Student: The target is a DUF1795 domain-containing protein from a candidate division Zixibacteria bacterium: MVETNNQFVLRLPEGWEDQTAYTFMGPEVNGQRHMLNLVIDRNLSDTDLREFALDRIQPLQDALAGIETLKEEERSLPSGVAAYEWVYKWVPAPGQVIFKKNLYLIIGKQGYTFAATFTKQTFKTIGVEVDRMIESFVPGE

The starting nanobody, numbered sequentially along its chain, is: EVQLVESGGGLVQTGDSLRLSCAASGSMSFIMAEAWFRQAPGKQRELVARVATSGNTGYADFAKVRFTISRDTAKQTVYLQMSSLRPEDTAVYYCAVLNSVGAYWGQGTQVTVSS

In silico complex, binder last:
Amino acid sequence: MVETNNQFVLRLPEGWEDQTAYTFMGPEVNGQRHMLNLVIDRNLSDTDLREFALDRIQPLQDALAGIETLKEEERSLPSGVAAYEWVYKWVPAPGQVIFKKNLYLIIGKQGYTFAATFTKQTFKTIGVEVDRMIESFVPGE
Amino acid sequence: EVQLVESGGGLVQTGDSLRLSCAASGSMSFIMAEAWFRQAPGKQRELVARVATSGNTGYADFAKVRFTISRDTAKQTVYLQMSSLRPEDTAVYYCAVLNSVGAYWGQGTQVTVSS
């Protein structure tokens, strides 16, 4: 494994928000490129982990037909960081089955959302790789 | 990185029609659906209508007959056609883009339906 590295600082004027998202590109299997996405919500006003996660889960469950939750629970990462895990299957149309893993955590006033998508074939292979990537998370200073 | 700008709201009479527009700019990976939500005073935000990337649409029960969601992919614009408006439709209407991370919201447009 190699560590990720930040390369820059930008200063933002008032009224501009940092909406930086990270995409970590993985293998392509049967024409499907696998990725892990990470989004950071900065300066949270409320740091309740369950509320943070449910605020992000609920709109998806409300708007999308064909979601089946496979796992939803709080857990600890190897670092000791508390996290909320949501693993689900999404069937947007007959014969189209998509597996997804989301993990939510908070460090200070920053909320982290990890999201990855898999096929039925890759859920238990590349999905395990993604679990290891997320579990390697260590907060910065 | 998507910005959403709603328009088309306003004050109308019971029975009127309105068409709301949501213009998207910027880019966002892995969109699952675009949707309209609404929030009336003192209530929680609720789904009105959605359109999945496949083109499949879905509606809340109160909207199934009177509202139609549509998408103009070339213009990156989603519409909500509302007809037979009632006072209980009074709310701020929000456009949303949904992906695996969550929902990205516009600022909202006020719809007020007088009796």

Tutor: All structures and binding outcomes here are computed predictions, and none is an experimental measurement.

Student: What does N99Y do in the binder's CDR3?

Tutor: It is a predicted gain, and this design becomes the parent. Asparagine and tyrosine both only graze the target's L60, so the contacts don't explain the improvement.

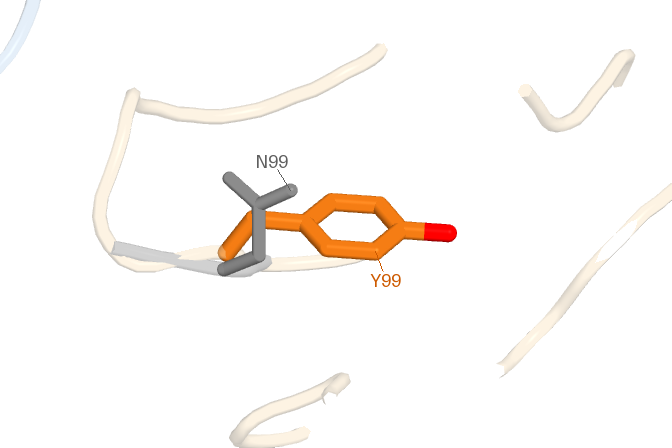
Binder substitution N99Y, with no target residue near enough to draw; close-ups show old side chains in gray, new ones in orange and target residues in blue. In every panel, a dashed line is a polar contact in that particular model; a bond that most other predictions lack is treated as absent in the text.

Student: And V101I, in the same loop?

Tutor: Predicted binding is about the same, so the parent stays. Isoleucine rests against the target's strand residues V39 and T113, just as valine does. The extra carbon seems to fit without adding anything useful.

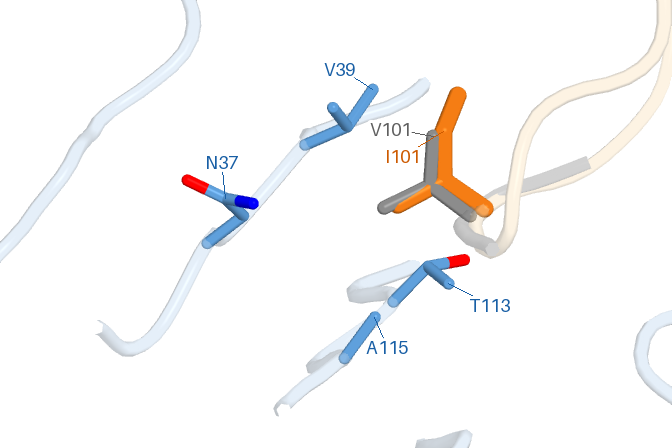
Binder V101I with target N37, V39, T113 and A115.

Student: What about A35T in CDR1?

Tutor: It is computed to be neutral and is not kept. Either side chain just brushes the target's A63. The binder's R50 picks up a contact with target L64, to no evident benefit.

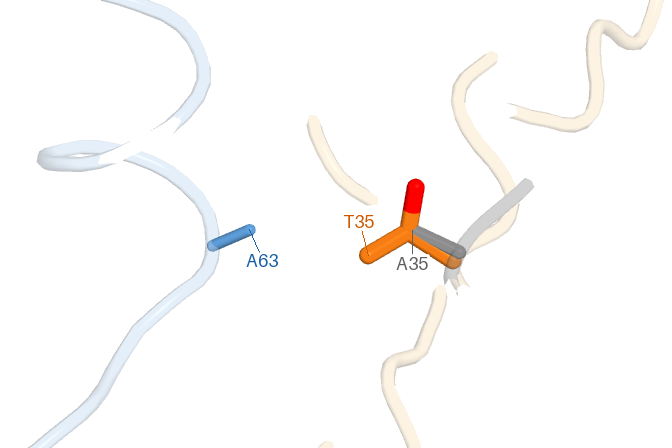
Binder A35T with target A63.

Student: How does F30H+R50M fare?

Tutor: It is expected to be a weaker binder. In CDR1, F30 lies against the target's M35, while the more polar histidine finds no lasting contact. In CDR2, methionine touches target A63 and L64 but cannot make arginine's hydrogen bond to the A63 backbone. Either loss could be responsible.

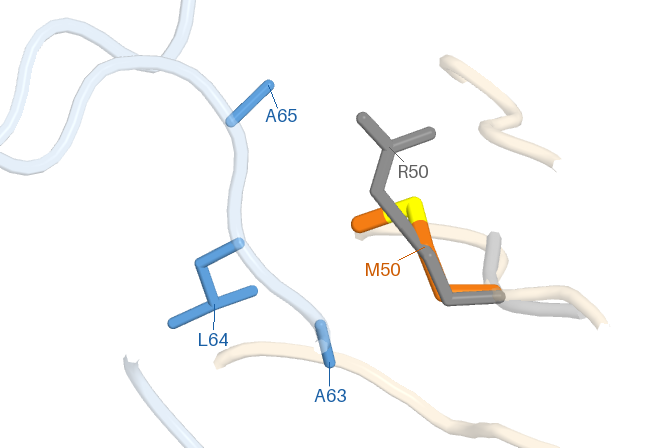
Binder R50M with target A63, L64 and A65.

Student: What happens with A52L in CDR2?

Tutor: It is expected to help, and joins N99Y in the new parent. Alanine has no consistent contact with the target, whereas leucine reaches its W90. Covering that aromatic ring with a longer hydrophobic side chain probably accounts for the gain.

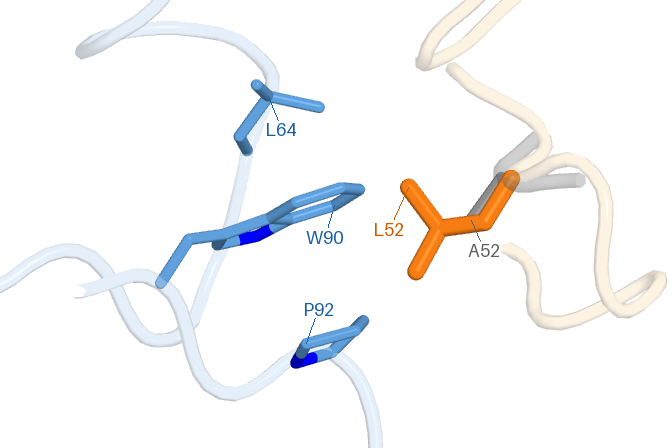
Binder A52L with target L64, W90 and P92.

Student: And G102Y in CDR3?

Tutor: That is a large predicted loss. Glycine lightly touches the target's R56, while tyrosine settles against target V39, and the contacts around it shift. Binder S100 loses its hydrogen bond to target K100, and binder A103 leaves target P59. New contacts, including binder L98 with target P59 and binder S100 with target N102, don't compensate. The loop may need glycine's small size or backbone freedom.

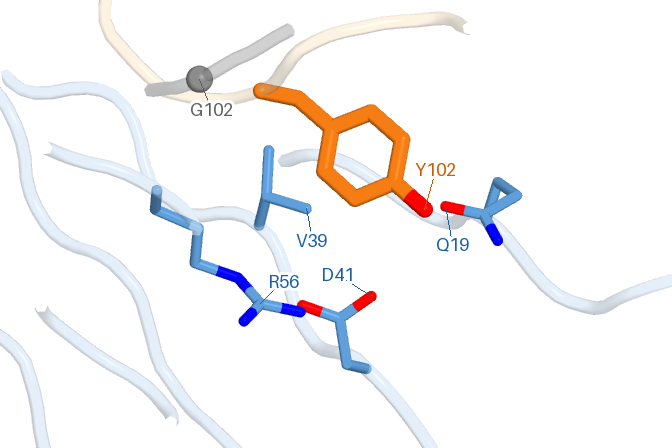
Binder G102Y with target Q19, V39, D41 and R56.

Student: What does A33Q do in CDR1?

Tutor: It is computed to be highly unfavorable. Alanine sits at the edge of the target's L64, and with glutamine the complex can't be modelled reliably. There may be no room for a long polar side chain, but there are no trustworthy new contacts to confirm that.

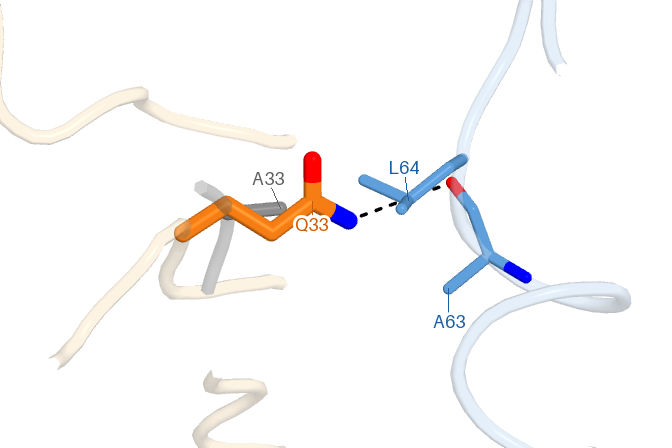
Binder A33Q with target A63 and L64.

Student: How about Y104D in CDR3?

Tutor: It is expected to hurt. The binder's tyrosine only skims target V39, and aspartate makes no stable contact. Binder L98 also trades target L60 for P59, which binder A103 no longer touches. I infer that the tyrosine helps position the loop.

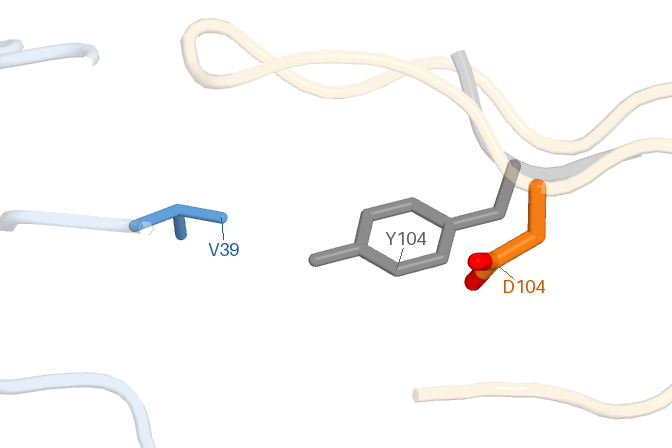
Binder Y104D with target V39.

Student: What comes of L52F+L98D?

Tutor: This design is expected to be a much weaker binder, and its placement on the target is uncertain. In the parent, L52 meets target W90 and L98 meets target L60. Phenylalanine might crowd the first site, and aspartate would bring a charge to the hydrophobic second, but the two effects can't be separated.

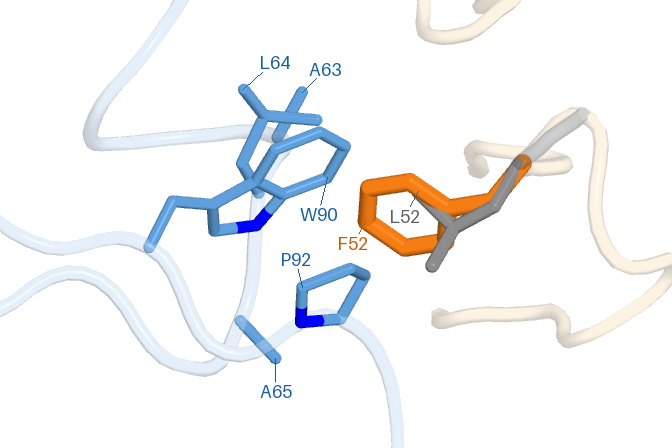
Binder L52F, laid onto the parent's pose, with target A63, L64, A65, W90 and P92.

Student: And A33I+G102Q?

Tutor: The predicted loss is large, and no dependable binding arrangement emerges. The parent's A33 and G102 make only glancing contact with target L64 and R56, respectively. Both substitutions enlarge very small residues, which fits the idea of limited room, though either could be to blame.

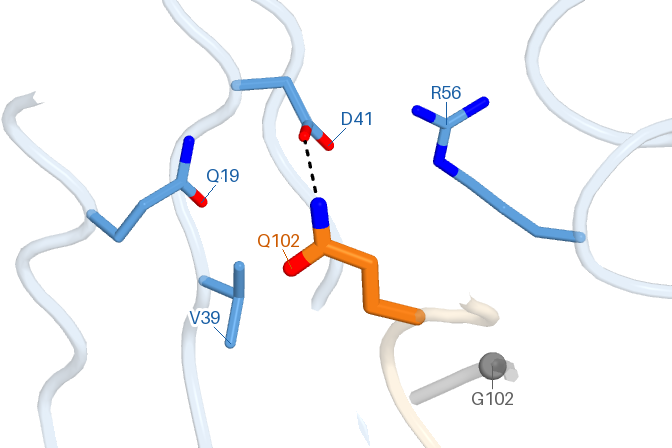
Binder G102Q with target Q19, V39, D41 and R56.

Student: What about Y99L+S100V, side by side in CDR3?

Tutor: Together they are expected to hurt badly. Leucine grazes target L60 as tyrosine does. Valine keeps the backbone hydrogen bond to target N102 and touches target A115, but lacks the hydroxyl that bonds serine to target K100. Additions elsewhere, such as a backbone hydrogen bond from binder E1 to target Q19, don't rescue it. The missing hydroxyl is a plausible cause, but so is the missing ring at binder position 99.

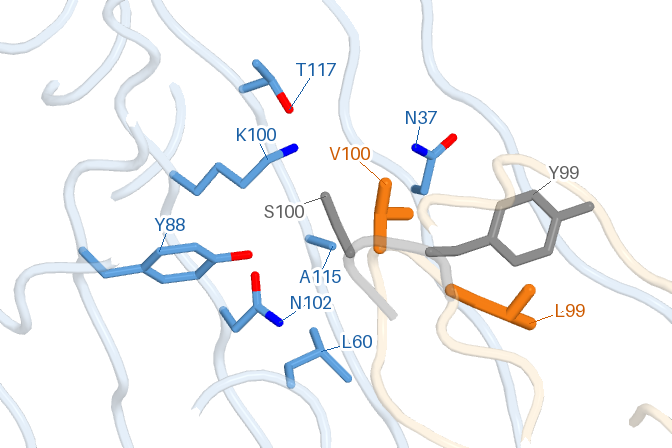
Binder Y99L+S100V with target N37, L60, Y88, K100, N102, A115 and T117.

Student: How does F30Y+Y99F do?

Tutor: It is expected to be a stronger binder and becomes the parent, with L52 retained. Y30 lies against target M35 as phenylalanine does, and F99 still only brushes target L60. Both positions stay aromatic, one gaining a hydroxyl and the other losing one. The contacts reveal neither the reason nor which substitution matters.

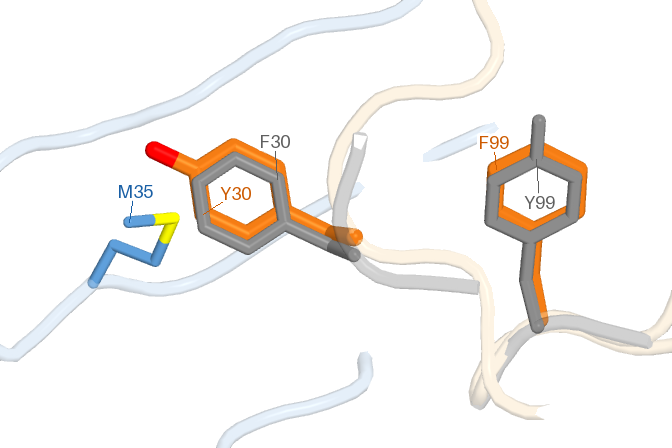
Binder F30Y+Y99F with target M35.

Student: What happens with S100D+G102Y?

Tutor: The pair is computed to be strongly unfavorable. Aspartate turns serine's hydrogen bond with target K100 into a salt bridge, keeps the backbone bond to target N102 and touches target A115. Tyrosine grazes target D41, where glycine grazes R56, and binder A103 again loses target P59. Since G102Y alone is a large predicted loss, this says little about aspartate, except that its salt bridge doesn't save the design.

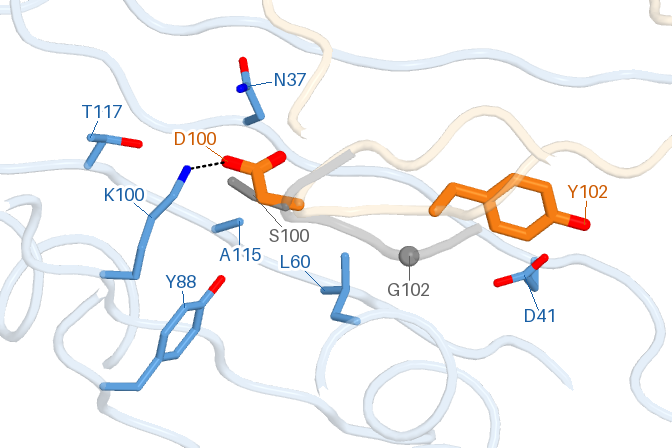
Binder S100D+G102Y with target N37, D41, L60, Y88, K100, A115 and T117.

Student: And M28I+G102Y?

Tutor: It is expected to be a far weaker binder. Neither methionine nor isoleucine at this CDR1 position holds a contact with the target. Y102 just reaches target V39, while the binder's Y30, S100 and A103 lose their links to target M35, K100 and P59, respectively. The resemblance to G102Y alone points to the tyrosine, though M28I could contribute.

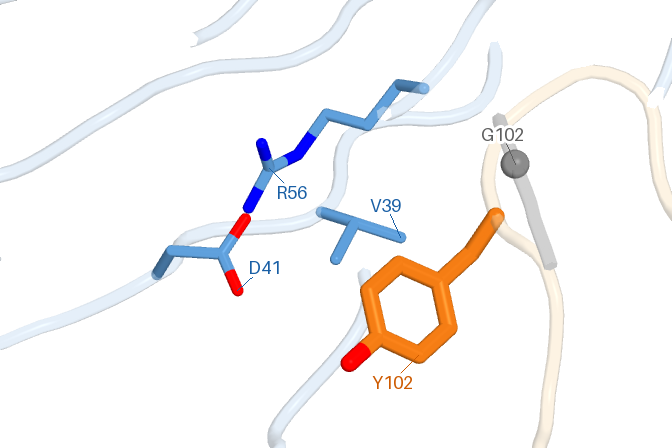
Binder G102Y with target V39, D41 and R56.

Student: What does V101N do?

Tutor: It brings a large predicted loss. Valine touches both V39 and T113 on the target, while asparagine keeps only T113. A polar amide is probably a poor partner for the methyl groups of V39.

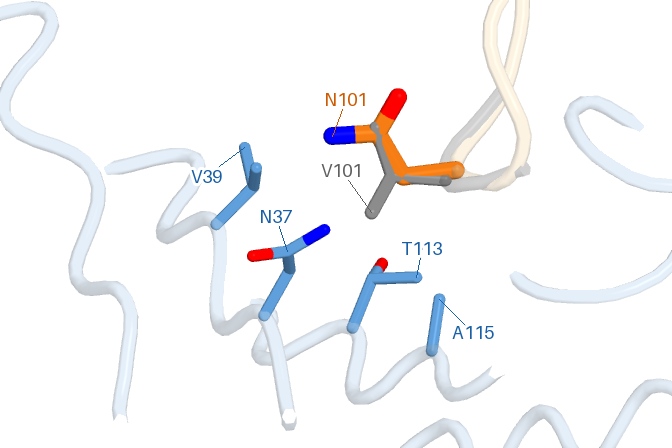
Binder V101N with target N37, V39, T113 and A115.

Student: And V101T?

Tutor: Predicted binding is essentially unchanged, and the parent keeps valine. Threonine holds on to both target V39 and T113, so some polarity is tolerated. Valine, isoleucine and threonine all branch at the beta carbon and asparagine doesn't, which suggests that shape matters here.

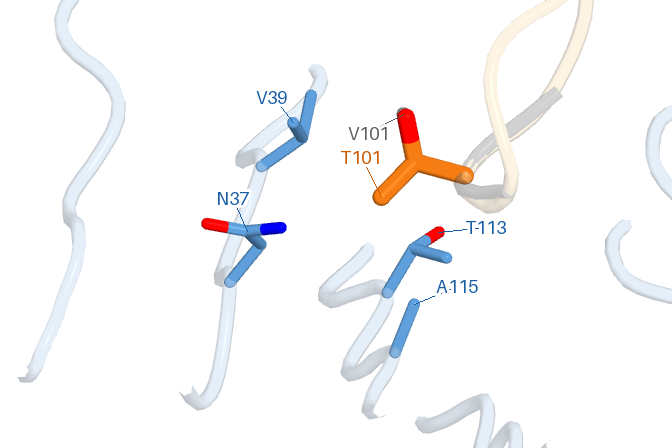
Binder V101T with target N37, V39, T113 and A115.

Student: What about M32E+G102Y?

Tutor: It is computed to be very unfavorable, with no credible placement on the target. The parent's M32, in CDR1, nestles against target L64, W90 and K100. Glutamate could in principle pair with that lysine, but would put a charge beside the hydrophobic residues. Its own cost is unknown, because G102Y is already expected to hurt badly.

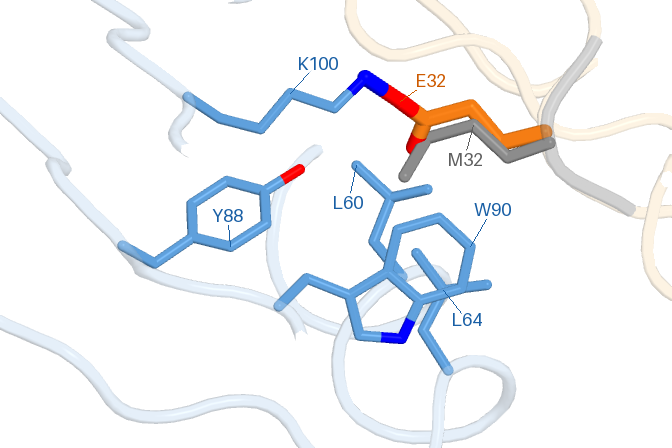
Binder M32E with target L60, L64, Y88, W90 and K100.

Student: Which design comes out best overall?

Tutor: The one carrying F30Y+A52L+N99F relative to the start. It is expected to be a much stronger binder than the starting nanobody, and its interface is modelled with confidence. Its sequence is: EVQLVESGGGLVQTGDSLRLSCAASGSMSYIMAEAWFRQAPGKQRELVARVLTSGNTGYADFAKVRFTISRDTAKQTVYLQMSSLRPEDTAVYYCAVLFSVGAYWGQGTQVTVSS

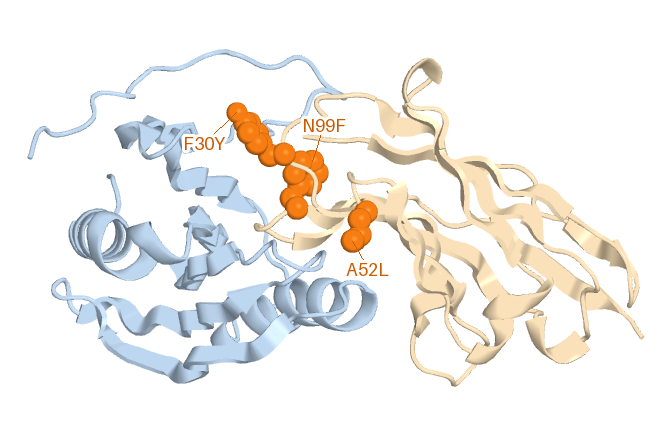
The whole final complex, with the target in pale blue, the binder in pale orange and side chains that differ from the start as orange spheres.

Student: So what does this target want from a binder?

Tutor: The predictions favor hydrophobic coverage anchored by hydrogen bonds. Binder M32 and L52 cover target W90, with M32 also reaching L64 and K100, and L52 reaching P92. Binder Y30 sets an aromatic ring against target M35. Along the target's helical stretch, binder F37, A103 and W105 meet P59, binder L98 meets L60, and binder L47 and R50 meet A63. The framework residues F37, L47 and W105 are never varied, so their roles rest on the model alone.

For polar anchors, the favored designs keep R50 bonded to the target's A63 backbone, and S100 bonded to target K100 and, through its backbone, N102. Binder position 101 suits a beta-branched side chain against target V39 and T113. Aromatic residues are favored at binder positions 99 and 104, despite their light contact.

The predictions argue against enlarging the binder's A33 or G102, and against asparagine at 101 or aspartate at 104. Charges at binder positions 32 and 98 look risky too, though they appear only alongside other substitutions.